Minibinder designs against a Salmonella enterica 3'-5' exonuclease

Target sequence: MTSSRVYLDTESTGLSPADDALLEIAITDDSGTPLLNTLICPPETFTAWPAAQAVHGITPAMVRDAPTLYALAPAIRAAVKDQDVIIYNAEFDAGFLGDLLAGAQSVQCWYAGLGPPRRRMVRVARRLVSAAP

Starting binder sequence: SEEEEKKVRKILKKLFKRVLRFMRKVKNGELTPEEKEKEYLALRRKGKKLMKKHGKKYPEVFELFFLALDVANAEDGASDEEIEAFEEFIKVL

Modelled complex:
Amino acid sequence: MTSSRVYLDTESTGLSPADDALLEIAITDDSGTPLLNTLICPPETFTAWPAAQAVHGITPAMVRDAPTLYALAPAIRAAVKDQDVIIYNAEFDAGFLGDLLAGAQSVQCWYAGLGPPRRRMVRVARRLVSAAP
Amino acid sequence: SEEEEKKVRKILKKLFKRVLRFMRKVKNGELTPEEKEKEYLALRRKGKKLMKKHGKKYPEVFELFFLALDVANAEDGASDEEIEAFEEFIKVL
């Protein structure tokens, strides 16, 4: 049986799962072998994303002939089925994928501590200062 | 090696100082919504890349990074207490 852990990362047109779309997804196993690594053609209403493009370099031309998220859904569901899915930013990446992750054994952000950031940020910062030599 | 650890700490300190500047700019109203979004995305991408390489060794440092970034990006920006706590960590990083 294969490892039960996979690592997931995405790129998008912007910050909002409600208002933006995925442009790229990568899913790799524990050994670093790609299970899925592909650009995504967003819905046709997304014609440009200058702020995001400046960061990740994905242009409208690059995704024109890529598969849609709908077309990729079976591959994504298969890659995460019964796996512990580790994502680098759970709020961001999980929000875009929604129920595509439903078959996963678990979905975790590897930098745990996703609760309210305001109070936790100060506590973590102060704990790290106290632990410094 | 010790020299590799010093290099990584310098990279992280530079990144954290950029987050601090972002916090201050948002708090001071110095960024348009578009500039704020662009800097937020740039910092997230840099943080994700470094976390893939170094996150196992510095897990709490990266937790702090992403918490601070979300606080900085909040509608009302970071508070003085939040900025002070973050800056104090940078001094010992």

The site on the target takes in strand residues D9 and E11, loops bearing L15, Y88, N89, E91, F92, W110 and Y111, and helical segments around V55 and from P117 to V129. It mixes acidic, aromatic and aliphatic side chains with several arginines. The binder is a 93-residue miniprotein with four helices.

All structures and effects described here come from a structure prediction model, and real binding may differ. Each mutant is built from and compared with the parent, meaning the best design so far. Mutations are always in the binder.

Mutant 1. A to H at position 42, R to P at 45, L to N at 67 and D to T at 70 are together predicted to be harmful. Neither the starting design nor this mutant docks convincingly, so contacts cannot explain the difference. Proline inside helix 2 may disturb the fold.

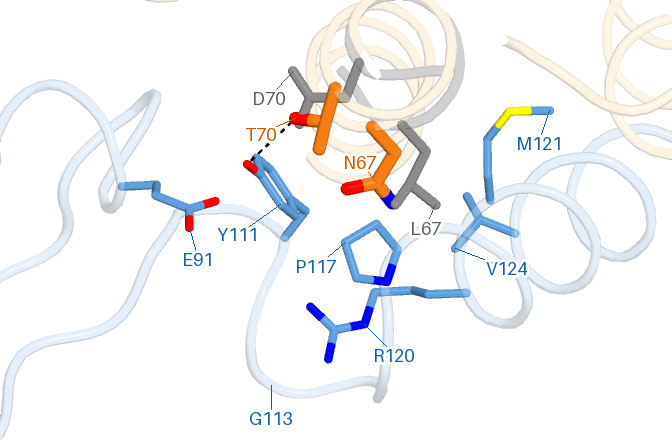
Binder mutations L to N at 67 and D to T at 70 with target E91, Y111 and M121, showing old side chains in gray, new ones in orange and the target in blue. Only one of the repeated predictions is pictured each time, with dashes for its possible hydrogen bonds; the description keeps to bonds found in a majority of the models.

Mutant 2. With R to S at position 44, E to V at 60, E to V at 88 and F to L at 89, the binder underperforms in silico. Three charges are removed, but its placement on the target remains uncertain.

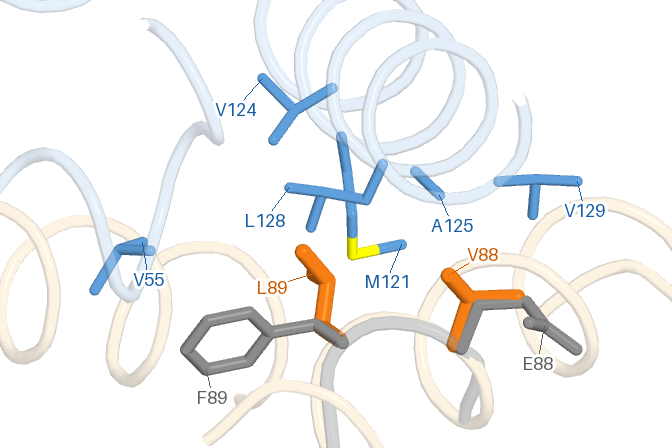
F to L at 89 and E to V at 88 with target M121, L128 and V129, the old binder overlaid on the new pose.

Mutant 3. V to M at position 71 and F to L at 89 are predicted to be damaging. Both keep a hydrophobic side chain, and there is still no reliable complex to interpret.

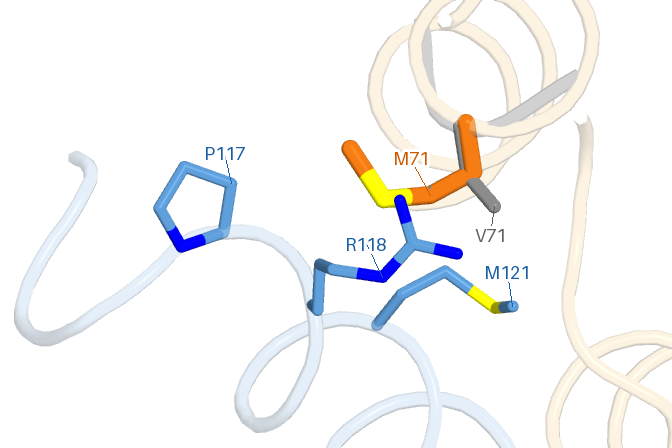
V to M at 71 with target P117, R118 and M121.

Mutant 4. Combining R to I at position 44, G to M at 55, L to V at 67 and A to L at 68 is predicted to be harmful. The added hydrophobic surface on helices 2 and 3 yields no dependable pose.

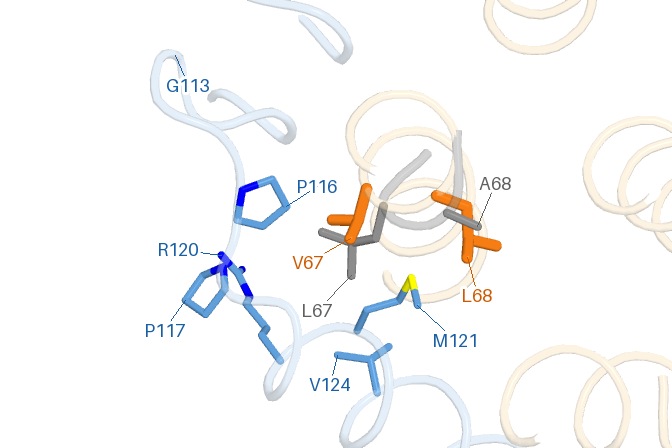
L to V at 67 and A to L at 68 with target P117, R120, M121 and V124.

Mutant 5. E to R at position 82 plus A to R at 85 underperforms in silico. Helix 4 becomes more positive, but with docking unresolved the result cannot be traced to a contact.

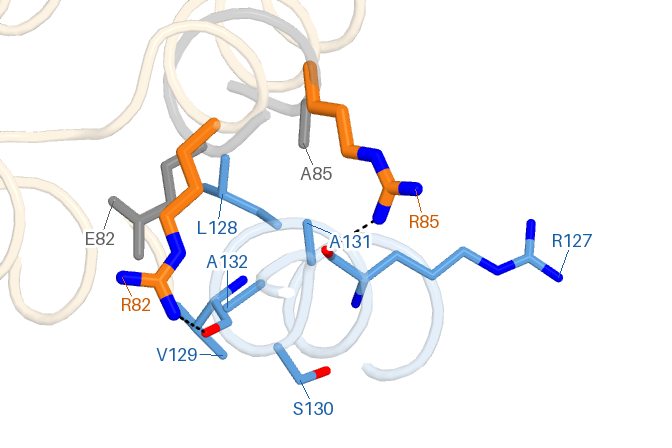
E to R at 82 and A to R at 85 with target R127 through A132, the old binder overlaid on the new pose.

Mutant 6. The pair R to L at position 45 and K to P at 48 is predicted to be damaging. It costs helix 2 two positive charges and adds a likely kink, again without a trustworthy pose. The starting design remains the parent.

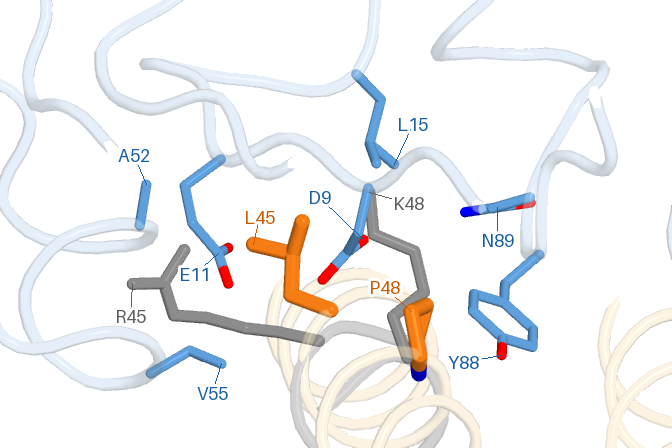
R to L at 45 and K to P at 48 with target D9, E11 and V55, the old binder overlaid on the new pose.

Mutant 7. V to L at position 19, R to S at 44, M to I at 51 and D to N at 70 are jointly predicted to be helpful, and this becomes the parent. A defined interface appears. Binder S44 and N70 both hydrogen-bond to target N89, binder I51 rests against target Y88 and W110, and binder L19 makes no lasting contact. Binder N70 also lies against target E91, which might repel an aspartate. Serine at 44 was present in mutant 2, so it does not guarantee docking.

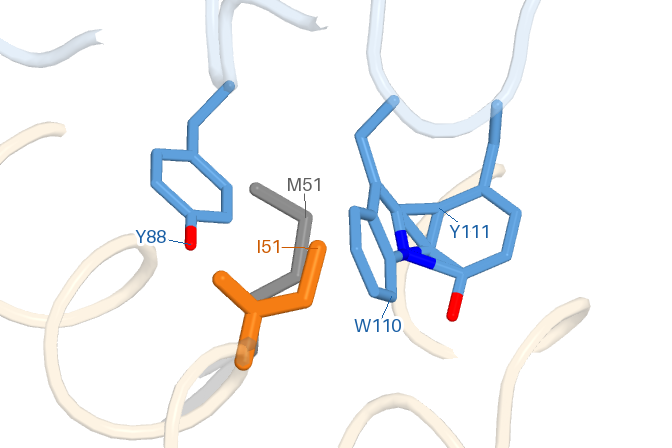
M to I at 51 with target Y88, W110 and Y111.

Mutant 8. N to D at position 70 with V to I at 71 is predicted to be harmful. The defined pose disappears. In the parent, N70 meets target N89 and E91, while V71 packs against target R118 and M121. Restoring a negative charge beside target E91 is a plausible cause, though the bulkier isoleucine could contribute.

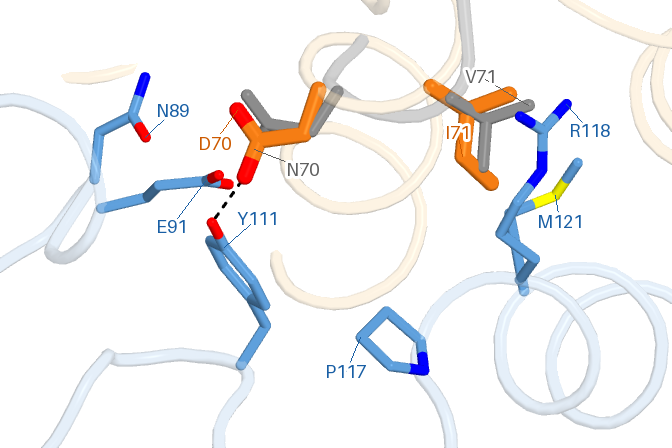
N to D at 70 and V to I at 71 with target N89, E91, R118 and M121.

Mutant 9. Carrying L to M at position 41 and R to H at 45, this mutant outperforms the parent in silico and replaces it. Binder M41 keeps target L15, A52 and V55 while exchanging F92 for A51. Binder H45 still packs against target V55 and H56, and holds E11 by a hydrogen bond instead of a salt bridge. Binder A42 loses target V55. The pair may simply fit better, but the contacts show no obvious gain.

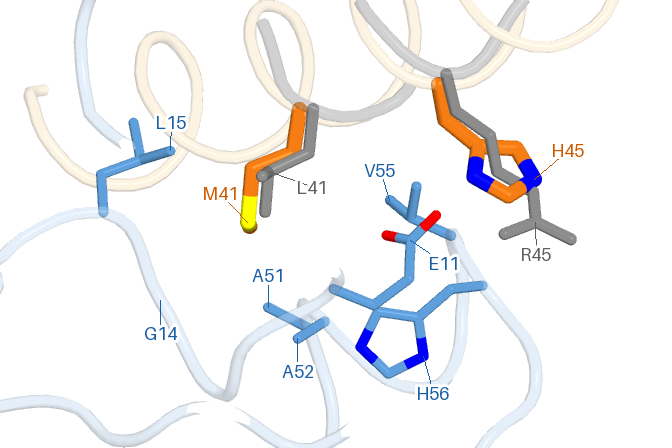
L to M at 41 and R to H at 45 with target E11, L15, A51, V55 and H56.

Mutant 10. P to D at position 59 and F to M at 66 are predicted to be damaging. Binder D59 engages target W110 more than the proline did, and binder M66 keeps target N89 and Y111. However, binder K48 and K56 lose their salt bridges to target D93 and D30, and binder N70 loses its bond to target N89. These indirect losses may account for the result.

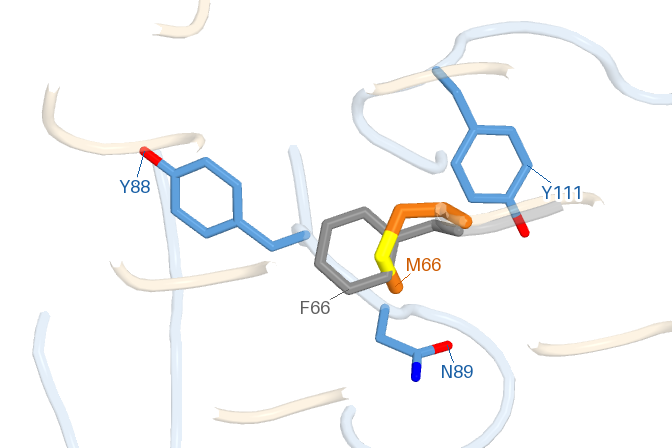
F to M at 66 with target Y88, N89 and Y111.

Mutant 11. V to S at position 61, F to M at 62, L to F at 64 and A to E at 85 together underperform in silico. Binder F64 adds target V124 to its neighbors M121, A125 and L128, and binder E85 gains a salt bridge to target R126. Positions 61 and 62 had little contact to lose, although binder K56 loses its bridge to target D30. Smaller side chains at 61 and 62 might weaken the binder's own core, offsetting the new contacts.

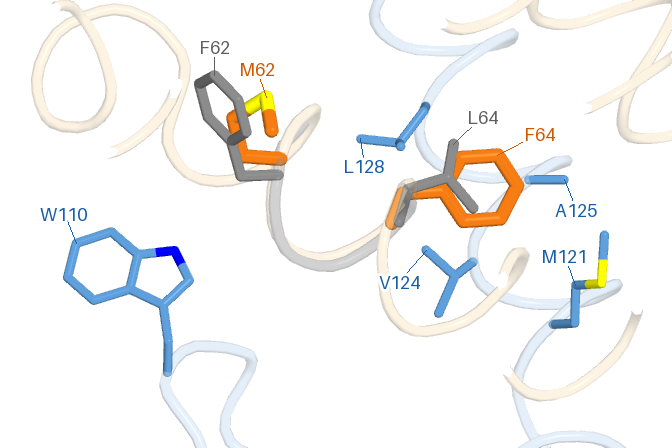
L to F at 64 and F to M at 62 with target W110, M121, V124 and L128.

Mutant 12. S to K at position 44 and I to M at 51 are predicted to be severely harmful. Binder K44 lies against target F92 and forfeits the serine's hydrogen bond to target N89. Binder M51 keeps target Y88 but loses W110, and binder K56 loses its bond to the backbone of target D30. A small polar residue and a branched hydrophobic one appear to suit these positions better than two long, flexible chains.

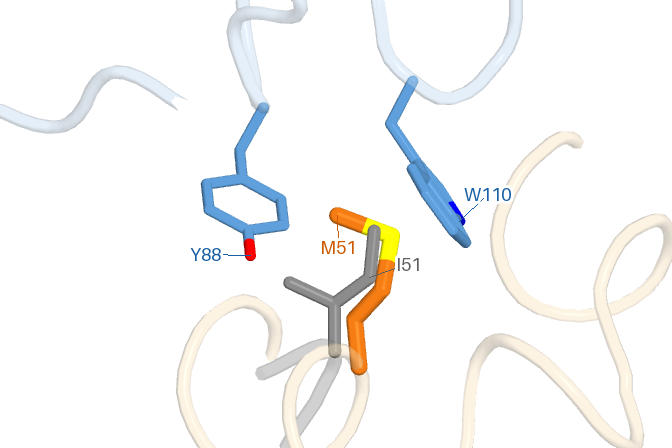
I to M at 51 with target Y88 and W110.

Mutant 13. A to G at position 72 with E to A at 88 is predicted to be advantageous, and both are carried forward. Position 72 has no stable target contact before or after, and position 88 only grazes target V129 in either form. The contacts do not explain the gain.

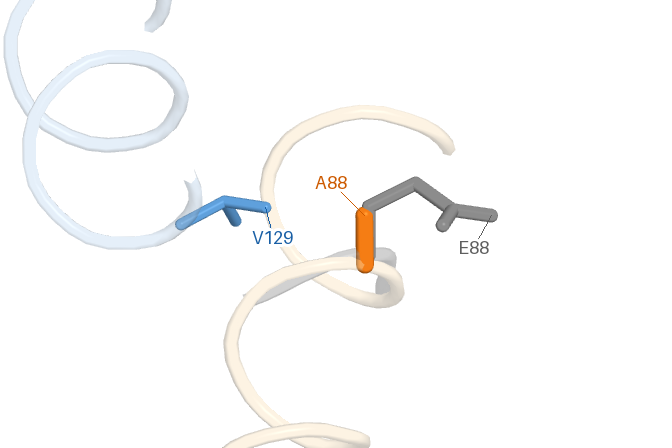
E to A at 88 with target V129.

Mutant 14. The combination of K to L at position 38, N to F at 73, A to D at 85 and I to V at 90 outperforms in silico and becomes the parent. Binder L38 packs against target A51, which the lysine only brushed, and binder F73 covers target L15 and F92, where the asparagine scarcely reached F92. Binder D85 trades target V122 for a salt bridge with R126, while binder V90 stays off the interface. Binder E37 loses a backbone bond to target L15 but escapes the like charge of target D20. Better hydrophobic coverage and charge matching are plausible reasons, though no mutation is isolated.

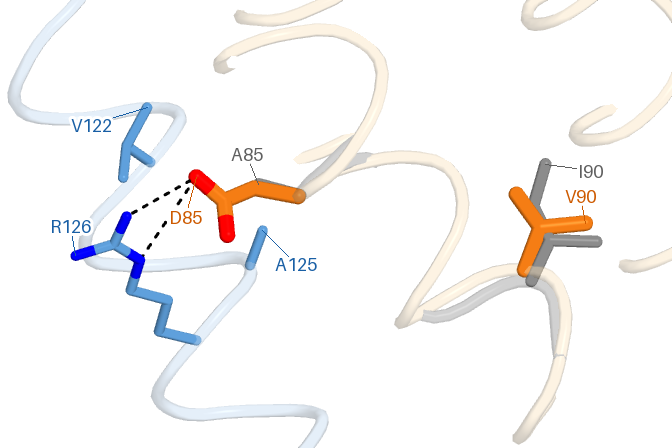
A to D at 85 and I to V at 90 with target V122, A125 and R126.

Mutant 15. F to I at position 62 and L to P at 67 are predicted to be highly damaging. Binder I62 gains packing against target W110, but binder P67 loses target P117 while keeping Y111, R120 and M121. Binder E63 takes over the salt bridge to target R127 from E60, and helix 4 loses packing against target R118 and V129. Proline probably distorts helix 3 at the heart of the interface.

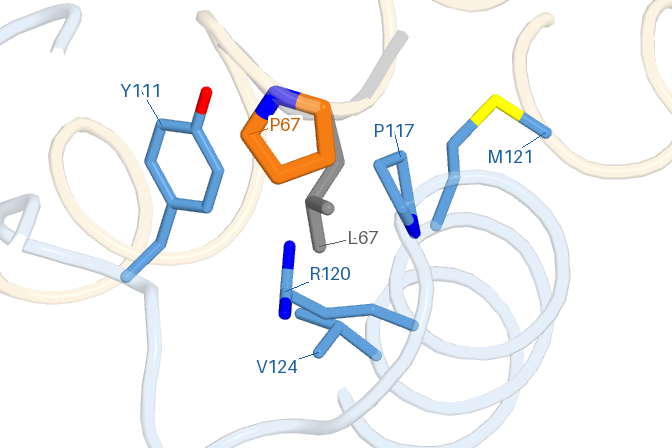
L to P at 67 with target Y111, P117, R120 and M121.

Mutant 16. With M to A at position 41, E to Q at 60, L to I at 67 and S to K at 79, the design underperforms in silico by a wide margin. Binder A41 keeps target V55 but no longer reaches L15 or A51, and neutral Q60 gives up the salt bridge to target R127. Binder P59 also loses its backbone bond to target W110. Positions 67 and 79 keep the same neighbors, so suspicion falls mainly on 41 and 60.

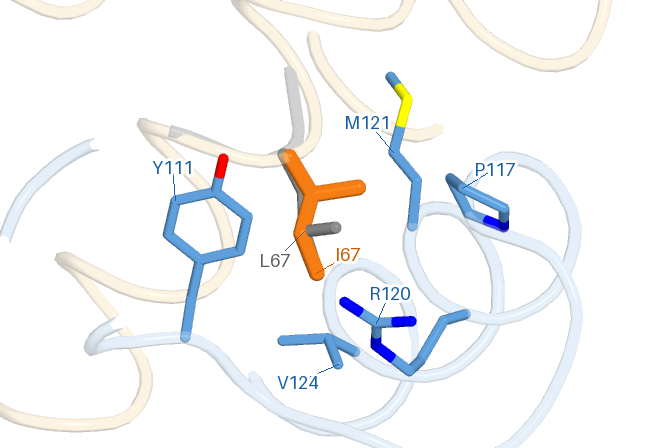
L to I at 67 with target Y111, P117, R120 and M121.

Mutant 17. E to K at position 63, L to Y at 67, E to D at 82 and F to I at 89 are predicted to be very harmful. The binder shifts on the target. Its K63 leaves target V124 for W110 and L114, and its Y67 leaves target P117, R120 and M121 for L114 through P116, both keeping Y111. Binder D82 loses all steady contact, including the bridge to target R118, and binder I89 moves from target L128 and V129 to V122. Tyrosine may be too large for the leucine's seat, and aspartate too short to reach the arginine.

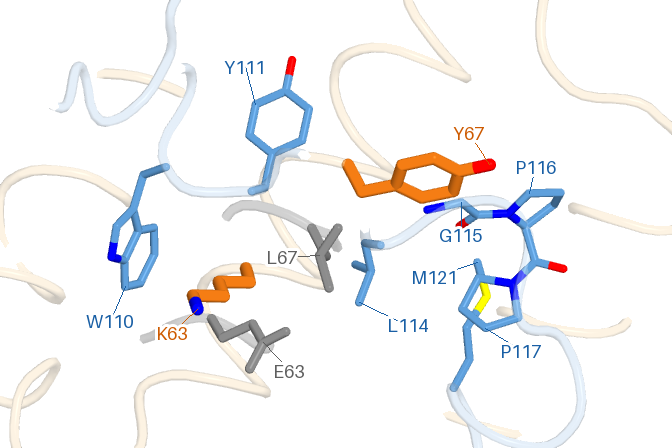
L to Y at 67 and E to K at 63 with target W110, Y111, L114 and P116.

Mutant 18. L to V at position 38 and Y to F at 40 are predicted to be damaging. The shorter V38 only skims target A51 and V55. Binder F40 keeps target L15 and F92 but lacks the hydroxyl that bonded to target N89. Binder K56 and N70 also lose contacts with target D30 and E91, respectively. Even small trims seem costly here.

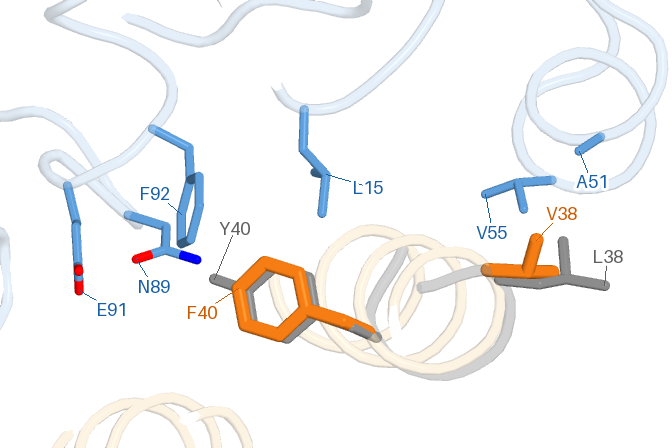
Y to F at 40 and L to V at 38 with target L15, A51, N89 and F92.

The best design overall is mutant 14, which accumulates the mutations of mutants 7, 9, 13 and 14. It far outperforms the starting design in silico, and its interface is predicted with confidence.

Final binder sequence: SEEEEKKVRKILKKLFKRLLRFMRKVKNGELTPEEKELEYMALSHKGKKLIKKHGKKYPEVFELFFLALNVGFAEDGASDEEIEDFEAFVKVL

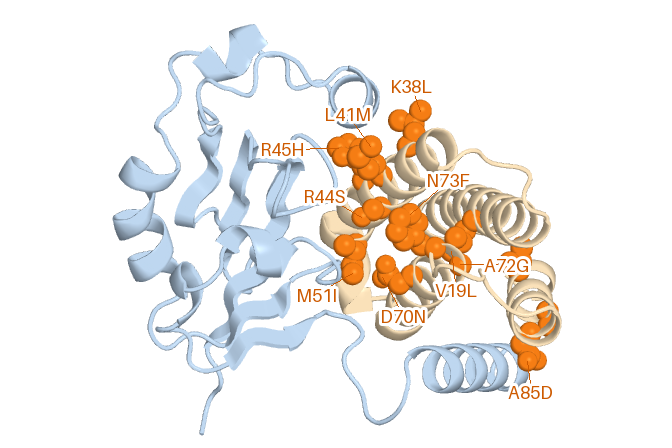
The final complex, with the target in pale blue, the binder in pale orange and side chains that differ from the start as orange spheres.

Because every mutant changes several residues, what the predictions favor is best read as a pattern. At the center they favor neutral hydrogen-bonding side chains around target N89, supplied by binder Y40, S44 and N70. Hydrophobic packing surrounds these. Binder L38, M41 and F73 cover the patch of target L15, A51, V55 and F92, and binder I51 meets target Y88 and W110. Binder L64, F66, L67, V71 and F89 follow the surface from target Y111 past M121 to V129.

The favored charges are complementary. On helix 2, binder K48, K52 and K56 face target D9, D93 and D30, with H45 bonding to target E11. On helices 3 and 4, binder E60 pairs with target R127, E82 with R118, and E81 and D85 with R126.

The predictions argue against new prolines within the interface helices, an acid at binder position 70, a long basic residue at 44, and replacing L67. They also disfavor shortening the side chains at 38, 41 and 82 or removing the hydroxyl at 40. They give little reason to pursue extra contacts at the expense of the existing polar ones.